# Designing a minibinder against TsaE

The target is tRNA threonylcarbamoyladenosine biosynthesis protein TsaE from Chromatiales.

Target sequence: MSESTTVSIAVTDDAAMRALGAQLGRHCPIGGCVYLVGELGAGKTTLVRGLIQSLGYNGAVKSPTFTIMEPYDLGDREIYHLDLYRLADPEELEYLGIRDYLGDTALLLVEWPNLGAGVVPDPDLRVEIAYDGAARRVDLVAVTEAGHAAVRQFS

Starting binder sequence: DKEIIEKEFKKIKKKLLKVYSDEEGVEVFLEKAKIFEIKSGKKYILLQIKLKTKNHSHPFIVILQIKQ

A model of the two together, with the target as the first chain:
């Protein structure tokens, strides 16, 4: 009886990664936290771009690496894309106020979450992106009931 | 210090203008800035920046360590 709530998806290219992001956008909880885990260049930002654009953002999503957070206000919900790659001390995050968004209509998307350990909220869902030859394998790992509900939509 | 904030904002503005060089009508504004110190004594600048293009506006948050 093994049962982890994990769904594995093969992703062949950037377009497929954006499409997966769009699917996640439709199924993620309104007020949740998603961790994006993978090596540099694995596709984390591509997936985020697909998700954000699928929810109605019409601007360019460039995600420059020197920013720590990009808020997206979509009217009926907010998305906060955090990229912690350059983070030197998790205490820096206290000044962003991210803890105030738990249980609200805001969705947090966190790249490099381990660098914010102790401050960044626990996830509802982990998205783990690994190389699989020339393609990628994406594991959707549910952590909370909200994450489980989202992952069930992929099975 | 307003002087260090302005210096660092100019650097970030230049980087953003380069990243968004393919967009029309790009303007970059500093909306808020603060300096803070963490428990270790290290100091940082938080910059809240608004980027406007012809059709959109988008905020960016940047945190930079102040070298002593």
């Amino acid at each position: 009886m093994s049962e982890s709530t994990t769904v594995s998806i093969a992703v062949t290219d950037d377009a497929a990664m954006r499409a997966l992001g769009a699917q996640l956008g439709r199924h993620c909880p309104i007020g949740g936290c998603v961790y994006l885990v993978g090596e540099l260049g694995a596709g984390k930002t591509t997936l985020v771009r697909g998700l954000i654009q699928s929810l109605g953002y019409n601007g360019a999503v460039k995600s420059p690496t020197f920013t720590i957070m990009e808020p997206y206000d979509l009217g009926d919900r907010e998305i906060y894309h955090l990229d912690l790659y350059r983070l030197a001390d998790p205490e820096e995050l206290e000044y962003l106020g991210i803890r105030d968004y738990l249980g609200d209509t805001a969705l947090l998307l966190v790249e490099w979450p381990n660098l914010g350990a102790g401050v960044v909220p626990d996830p509802d869902l982990r998205v783990e992106i690994a190389y699989d030859g020339a393609a990628r394998r994406v594991d959707l790992v549910a952590v909370t009931e909200a994450g489980h509900a989202a992952v069930r939509q992929f099975s | 210090d307003k002087e260090i904030i302005e210096k660092e904002f100019k650097k970030i503005k230049k980087k953003l203008l380069k990243v968004y060089s393919d967009e029309e009508g790009v303007e970059v504004f500093l909306e808020k800035a603060k300096i803070f110190e963490i428990k270790s004594g290290k100091k940082y600048i938080l910059l809240q920046i608004k980027l406007k293009t012809k059709n959109h506006s988008h905020p960016f948050i940047v945190i930079l360590q102040i070298k002593q």

All structures and binding effects described here are computed, not measured.

## Mutant 1

The binder receives p.Phe36Ile and p.Ile38Lys in strand 1, where Phe36 contacts target Glu92 and Tyr95, and Ile38 contacts target Asp89 and Glu91. In this mutant, the predicted hold on the target is far weaker. No reliable pose emerges, so the cause is uncertain. The starting design remains the parent sequence, on which the next mutant is built.

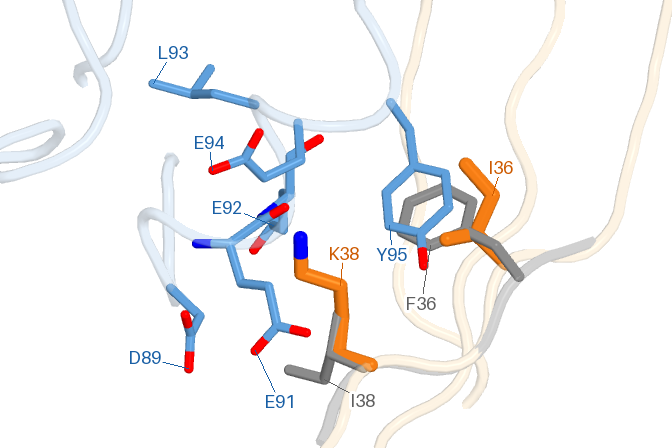
Binder p.Phe36Ile and p.Ile38Lys overlaid on the earlier pose near target Asp89, Glu91, Glu92 and Tyr95, with old side chains gray, new ones orange and target residues blue. Dashes in these pictures mark polar contacts in a single prediction; a bond that most other predictions lack is treated as absent in the text.

## Mutant 2

The loop mutation p.Lys39Arg alters a contact with target Glu91, while p.Ile61Tyr replaces a strand 3 residue touching target Ile68, Met69 and Leu96. The modelled complex is likely tighter than with the parent sequence, and both mutations are carried forward.

Arg39 adds a salt bridge to target Glu91. Tyr61 keeps the backbone hydrogen bonds to target Ile68 and Met69, but trades packing against Ile68 for Pro71. Either the charge pair or the ring's reach could explain the gain.

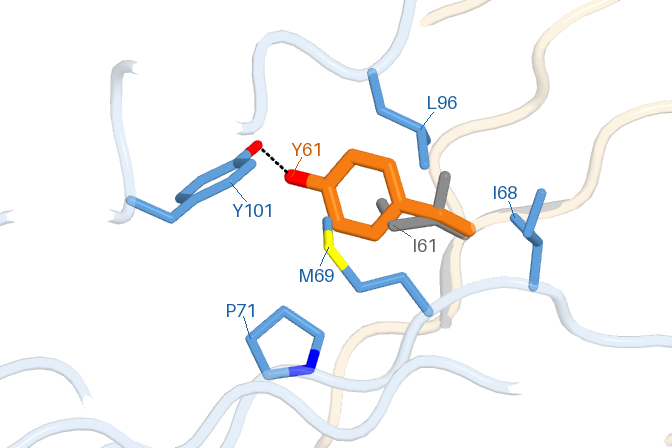
Binder p.Ile61Tyr near target Ile68, Met69, Pro71 and Leu96.

## Mutant 3

In helix 1, p.Lys15Ala and p.Val19Glu replace residues touching target Phe66; Val19 also meets target Lys62 and Pro64. The pair is predicted to roughly preserve affinity and is not kept. Ala15 still reaches target Phe66, while Glu19 retains only Pro64, suggesting that these positions are tolerant.

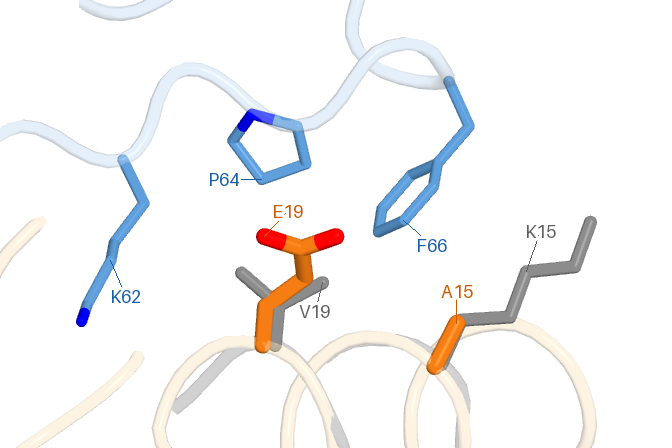
Binder p.Lys15Ala and p.Val19Glu near target Lys62, Pro64 and Phe66.

## Mutant 4

Here p.Ile38Met changes the contact with target Asp89 and Glu91, and p.Leu46Met changes a strand 2 residue grazing target Tyr95 and Leu96. In silico, this looks like a large downgrade. Met38 shifts from target Asp89 toward Glu92 and Tyr95, while binder Phe36 loses its packing and Tyr44 its hydrogen bond with that glutamate. The longer side chain may displace its neighbours.

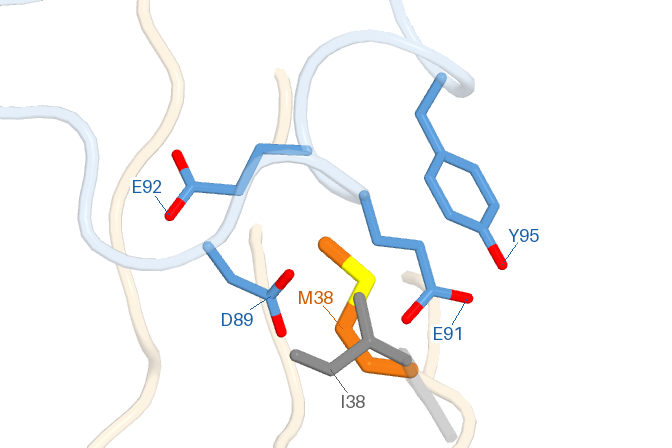
Binder p.Ile38Met near target Asp89, Glu91, Glu92 and Tyr95.

## Mutant 5

This mutant combines p.Lys34Ala, at a marginal strand 1 contact with target Tyr95, and p.Ile63Asn, where strand 3 rests against target Ile68, Glu92 and Leu96. The predicted hold is much weaker, with no dependable pose. A polar amide may be ill suited to this largely nonpolar patch.

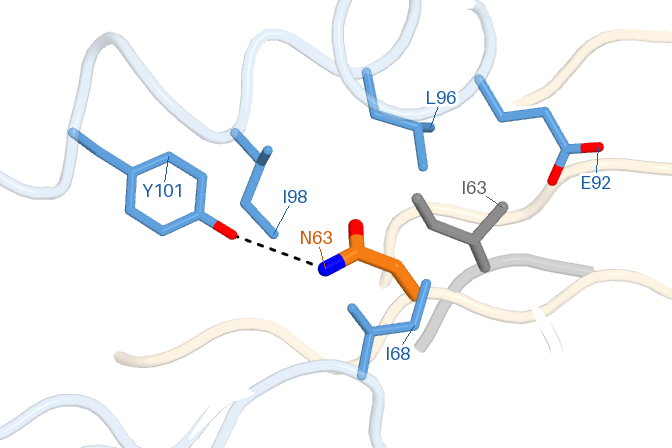
Binder p.Ile63Asn near target Ile68, Glu92 and Leu96.

## Mutant 6

In helix 1, p.Tyr20Asn removes a ring lying against target Lys62, while p.Lys34His alters the slight contact with target Tyr95. The computed complex is likely far looser, and its geometry is unresolved. Asparagine may be too short to cover the target lysine, though neither mutation is tested alone.

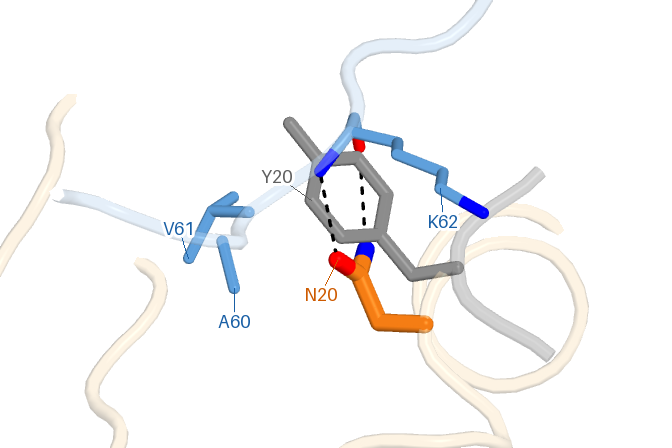
Binder p.Tyr20Asn near target Ala60, Val61 and Lys62.

## Mutant 7

Next, p.Lys34Phe places a ring near target Tyr95, and p.Ile63Met replaces the branched residue against target Ile68, Glu92 and Leu96. The pair is predicted to reduce affinity sharply, and the binder cannot be placed reliably. Shape may matter at position 63, although accompanying changes at position 34 cloud that inference.

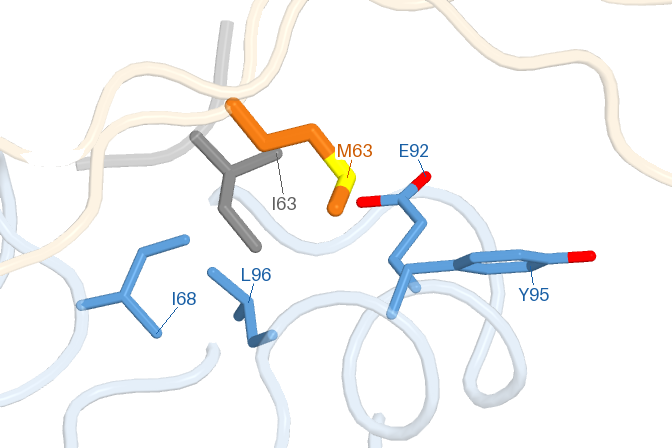
Binder p.Ile63Met near target Ile68, Glu92, Tyr95 and Leu96.

## Mutant 8

The mutations are p.His56Phe and p.Pro59Tyr. Loop residue His56 touches target Asn58 and Gly59, hydrogen bonding to the former's backbone; Pro59, in strand 3, touches target Pro71. In silico, this looks like an upgrade, and both mutations join the parent sequence.

Phe56 gives up the hydrogen bond and lies over target Gly59 and Ala60, while Tyr59 keeps the contact with target Pro71. Small target residues may offer a ring a flat resting place, and tyrosine generally suits a strand better than proline.

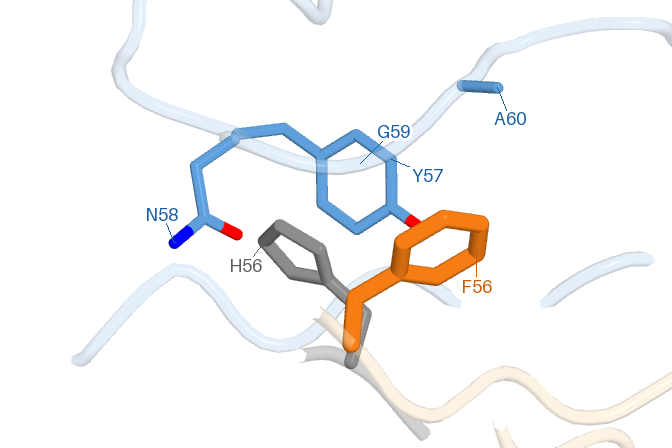
Binder p.His56Phe near target Asn58, Gly59 and Ala60.

## Mutant 9

Here p.Lys15Arg changes a contact with target Phe66, and p.Asp22Val replaces the loop residue that forms a salt bridge with target Lys62. The predicted hold is far weaker. Arg15 keeps its contact, but Val22 only brushes the lysine, and binder His58 loses its hydrogen bond to target Tyr57. The missing charge pair is a plausible cause.

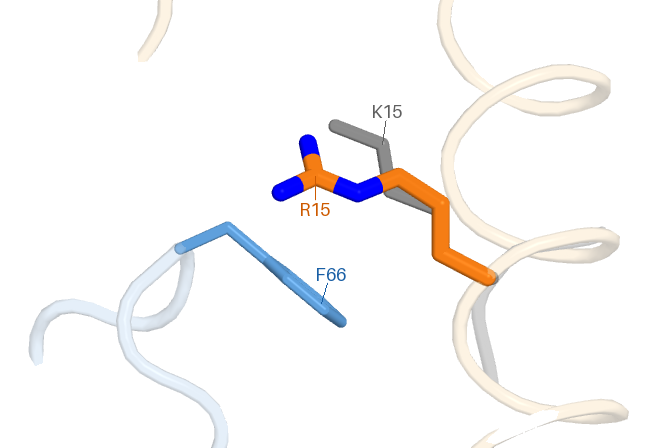
Binder p.Lys15Arg near target Phe66.

## Mutant 10

In helix 1, p.Ile12Leu alters a contact with target Phe66, while p.Ile63Phe enlarges the residue against target Ile68, Glu92 and Leu96. The modelled complex is likely much looser. Leu12 keeps its partner, but Phe63 leaves target Ile68 and Leu96 for Tyr95, suggesting that the ring cannot fit where isoleucine sits.

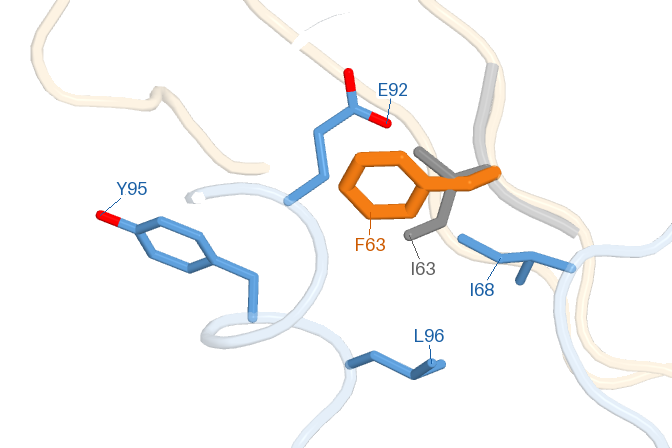
Binder p.Ile63Phe near target Ile68, Glu92, Tyr95 and Leu96.

## Mutant 11

Now p.Ile12Leu, beside target Phe66, accompanies p.Phe60His, where strand 3 covers target Pro64, Thr67 and Glu70. The pair is predicted to reduce affinity. His60 adds hydrogen bonds to target Thr67 and Glu70, but binder His58 loses its bond to that glutamate and binder Val62 its contact with that threonine. New polar contacts may compete with existing ones.

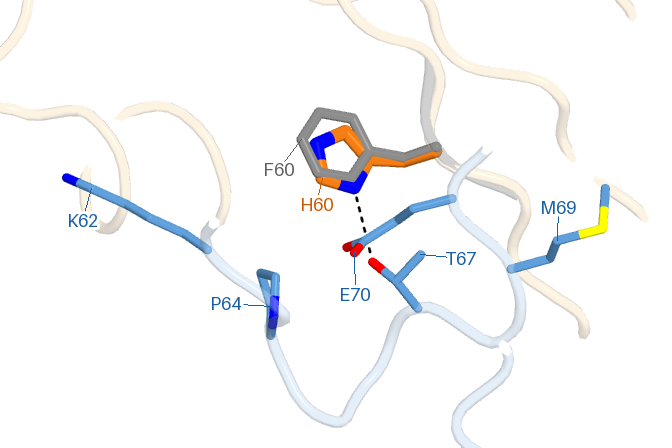
Binder p.Phe60His near target Pro64, Thr67 and Glu70.

## Mutant 12

The mutation p.Val19Ile enlarges a residue touching target Lys62, and p.Tyr44Lys replaces a strand 2 residue hydrogen bonded to target Glu92. In silico, this looks like a wash, and neither is kept. Ile19 additionally reaches target Pro64 and Phe66, and Lys44 forms salt bridges with target Asp89 and Glu92. Binder Phe36 loses its contact with that glutamate, perhaps offsetting these additions.

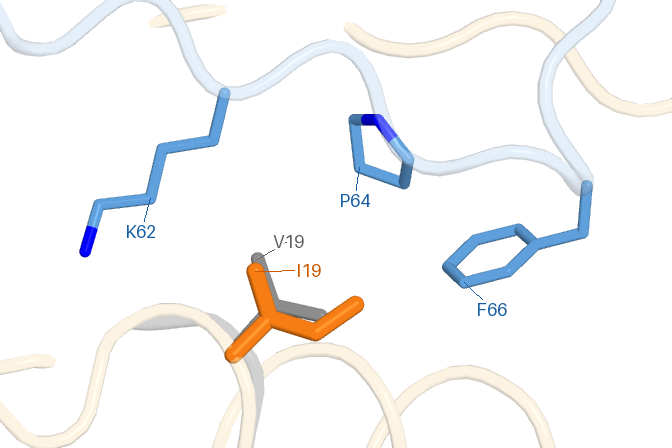
Binder p.Val19Ile near target Lys62, Pro64 and Phe66.

## Mutant 13

Here p.Asp22Trp replaces the charged partner of target Lys62, and p.His58Phe replaces a strand 3 residue that hydrogen bonds to target Tyr57 and Glu70 and touches Tyr72. The predicted hold is far weaker, without a trustworthy pose. Neither new side chain can reproduce the old polar interactions, which may explain the loss.

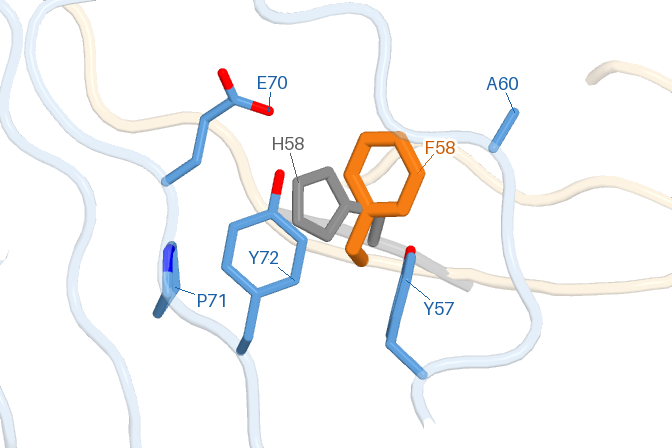
Binder p.His58Phe overlaid on the earlier pose near target Tyr57, Glu70 and Tyr72.

## Mutant 14

This mutant pairs p.Ile12Leu, beside target Phe66, with p.Val62Gln, where strand 3 touches target Thr67. The computed complex is likely looser. Gln62 exchanges that packing for a hydrogen bond to the backbone of target Phe66, apparently a poor trade, though Leu12 may contribute.

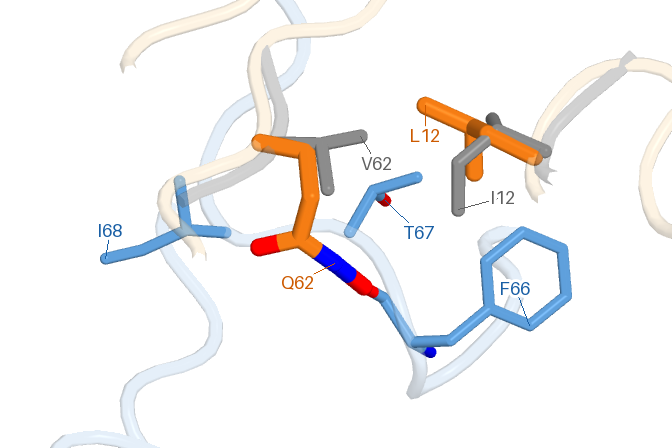
Binder p.Val62Gln and p.Ile12Leu near target Phe66, Thr67 and Ile68.

## Mutant 15

Next, p.Asp22Glu lengthens the partner of target Lys62, and p.Val62Ser puts a hydroxyl at the contact with target Thr67. The pair is predicted to reduce affinity. The salt bridge survives, while Ser62, like glutamine, swaps packing for a bond to the backbone of target Phe66. Both results suggest that position 62 prefers a nonpolar side chain.

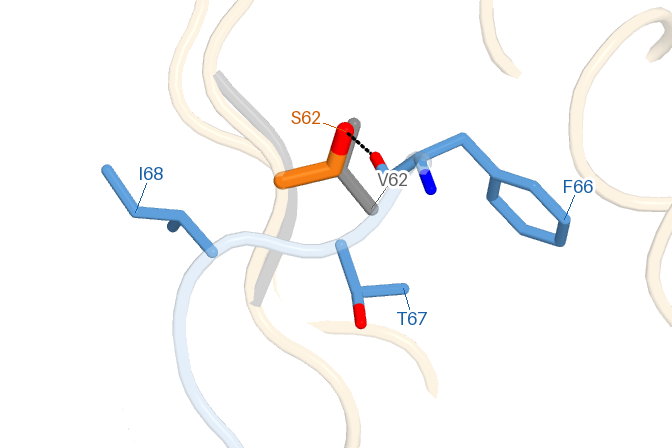
Binder p.Val62Ser near target Phe66, Thr67 and Ile68.

## Mutant 16

Histidines enter through p.Ile38His, against target Asp89 and Glu91, and p.Tyr61His, against target Met69, Pro71 and Leu96. In silico, this looks like a major downgrade. His61 keeps the same partners, and His38 hydrogen bonds to target Glu91. However, binder Glu37 and Arg39 lose their backbone hydrogen bonds to target Tyr95 and Glu91, suggesting that strand 1 is unseated.

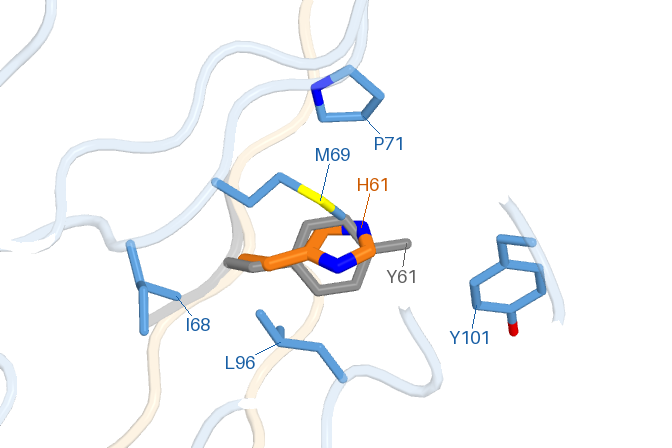
Binder p.Tyr61His near target Met69, Pro71 and Leu96.

## Mutant 17

The mutation p.Glu23Trp enlarges a loop residue skimming target Ala60 and Lys62, while p.Phe36Ile removes the ring against target Glu92 and Tyr95. The predicted hold is much weaker. Trp23 rests on target Ala60, Ile36 retains only target Tyr95, and binder Glu37 and Arg39 again lose their backbone hydrogen bonds. Together with mutant 1, this suggests that Phe36 helps position strand 1.

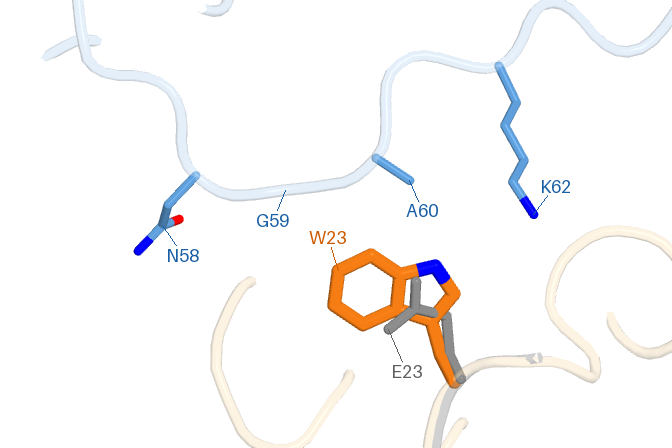
Binder p.Glu23Trp near target Ala60 and Lys62.

## Mutant 18

Here p.Asn55Tyr changes a loop residue with no lasting target contact, and p.Tyr61Phe removes the hydroxyl from the ring against target Met69, Pro71 and Leu96. The modelled complex is likely about as tight as before, and the parent sequence stands. Tyr55 remains unengaged and Phe61 keeps the same contacts, so the hydroxyl appears dispensable.

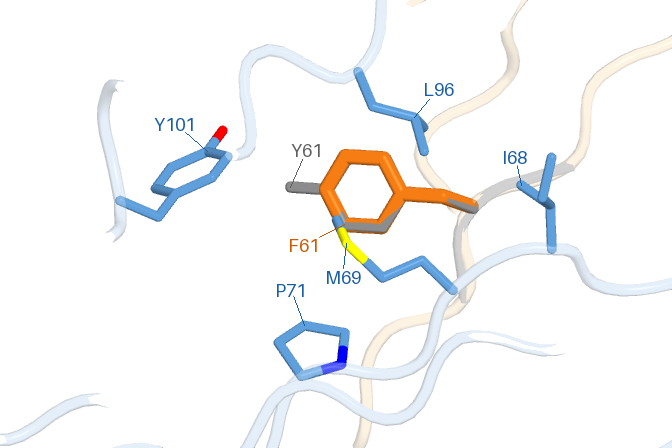
Binder p.Tyr61Phe near target Met69, Pro71 and Leu96.

## Mutant 19

The mutation p.Ile38Phe adds bulk against target Asp89 and Glu91, and p.Leu46Gln puts an amide at a faint contact with target Tyr95 and Leu96. The pair is predicted to reduce affinity greatly. With no credible pose, contacts cannot distinguish crowding at position 38 from a disturbed binder fold around position 46.

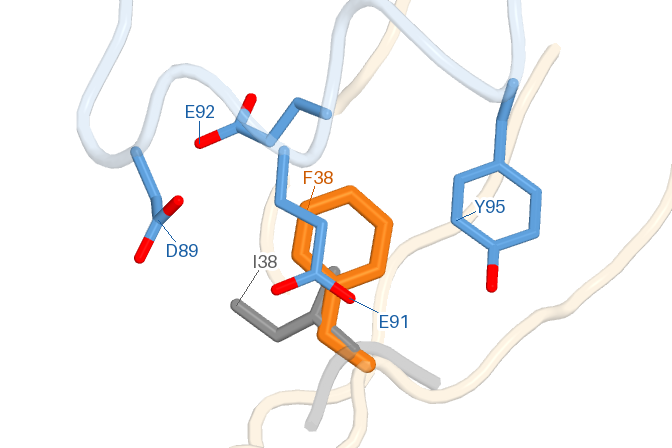
Binder p.Ile38Phe overlaid on the earlier pose near target Asp89, Glu91, Glu92 and Tyr95.

## The resulting design

The best design is mutant 8, which carries p.Lys39Arg, p.His56Phe, p.Pro59Tyr and p.Ile61Tyr and is predicted to bind far better than the starting design.

Final binder sequence: DKEIIEKEFKKIKKKLLKVYSDEEGVEVFLEKAKIFEIRSGKKYILLQIKLKTKNFSHYFYVILQIKQ

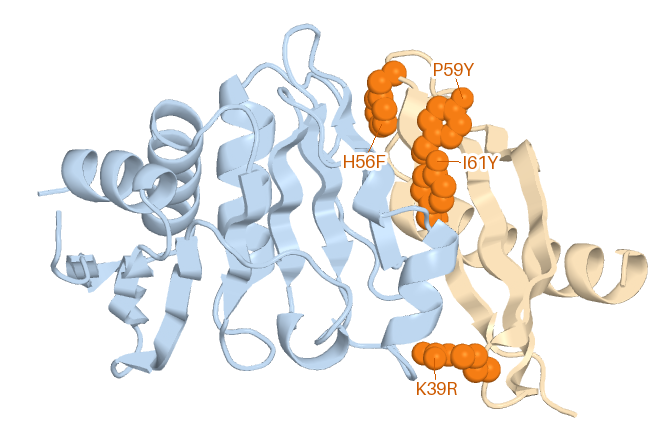
The whole final complex, with the target pale blue, the binder pale orange and side chains that differ from the start as orange spheres.

## What this target wants from a binder

The predictions favor a binder whose strand 3 pairs, through the backbone of position 61, with target Ile68 and Met69. Because mutations come in pairs, individual preferences are inferences. Along that strand, the favored side chains are a hydrogen-bonding histidine at 58, aromatic rings at 59 and 60, tyrosine or phenylalanine at 61, valine at 62 and isoleucine at 63. Phenylalanine suits position 56 in the preceding loop.

On one flank, the models favor binder Phe36 and Ile38 against the target's acidic stretch from Asp89 to Tyr95, with arginine at 39 pairing with target Glu91. On the other, they favor binder Ile12 and Leu16 against target Phe66, and binder Tyr20 plus an acidic residue at 22 against target Lys62. Binder positions 15, 19, 44 and 55 appear more forgiving.

The predictions argue against replacing Phe36 or the isoleucines at 38 and 63, removing the charge at 22, or making positions 60 and 62 polar. An added hydrogen bond is not expected to help when it costs established packing or backbone contacts.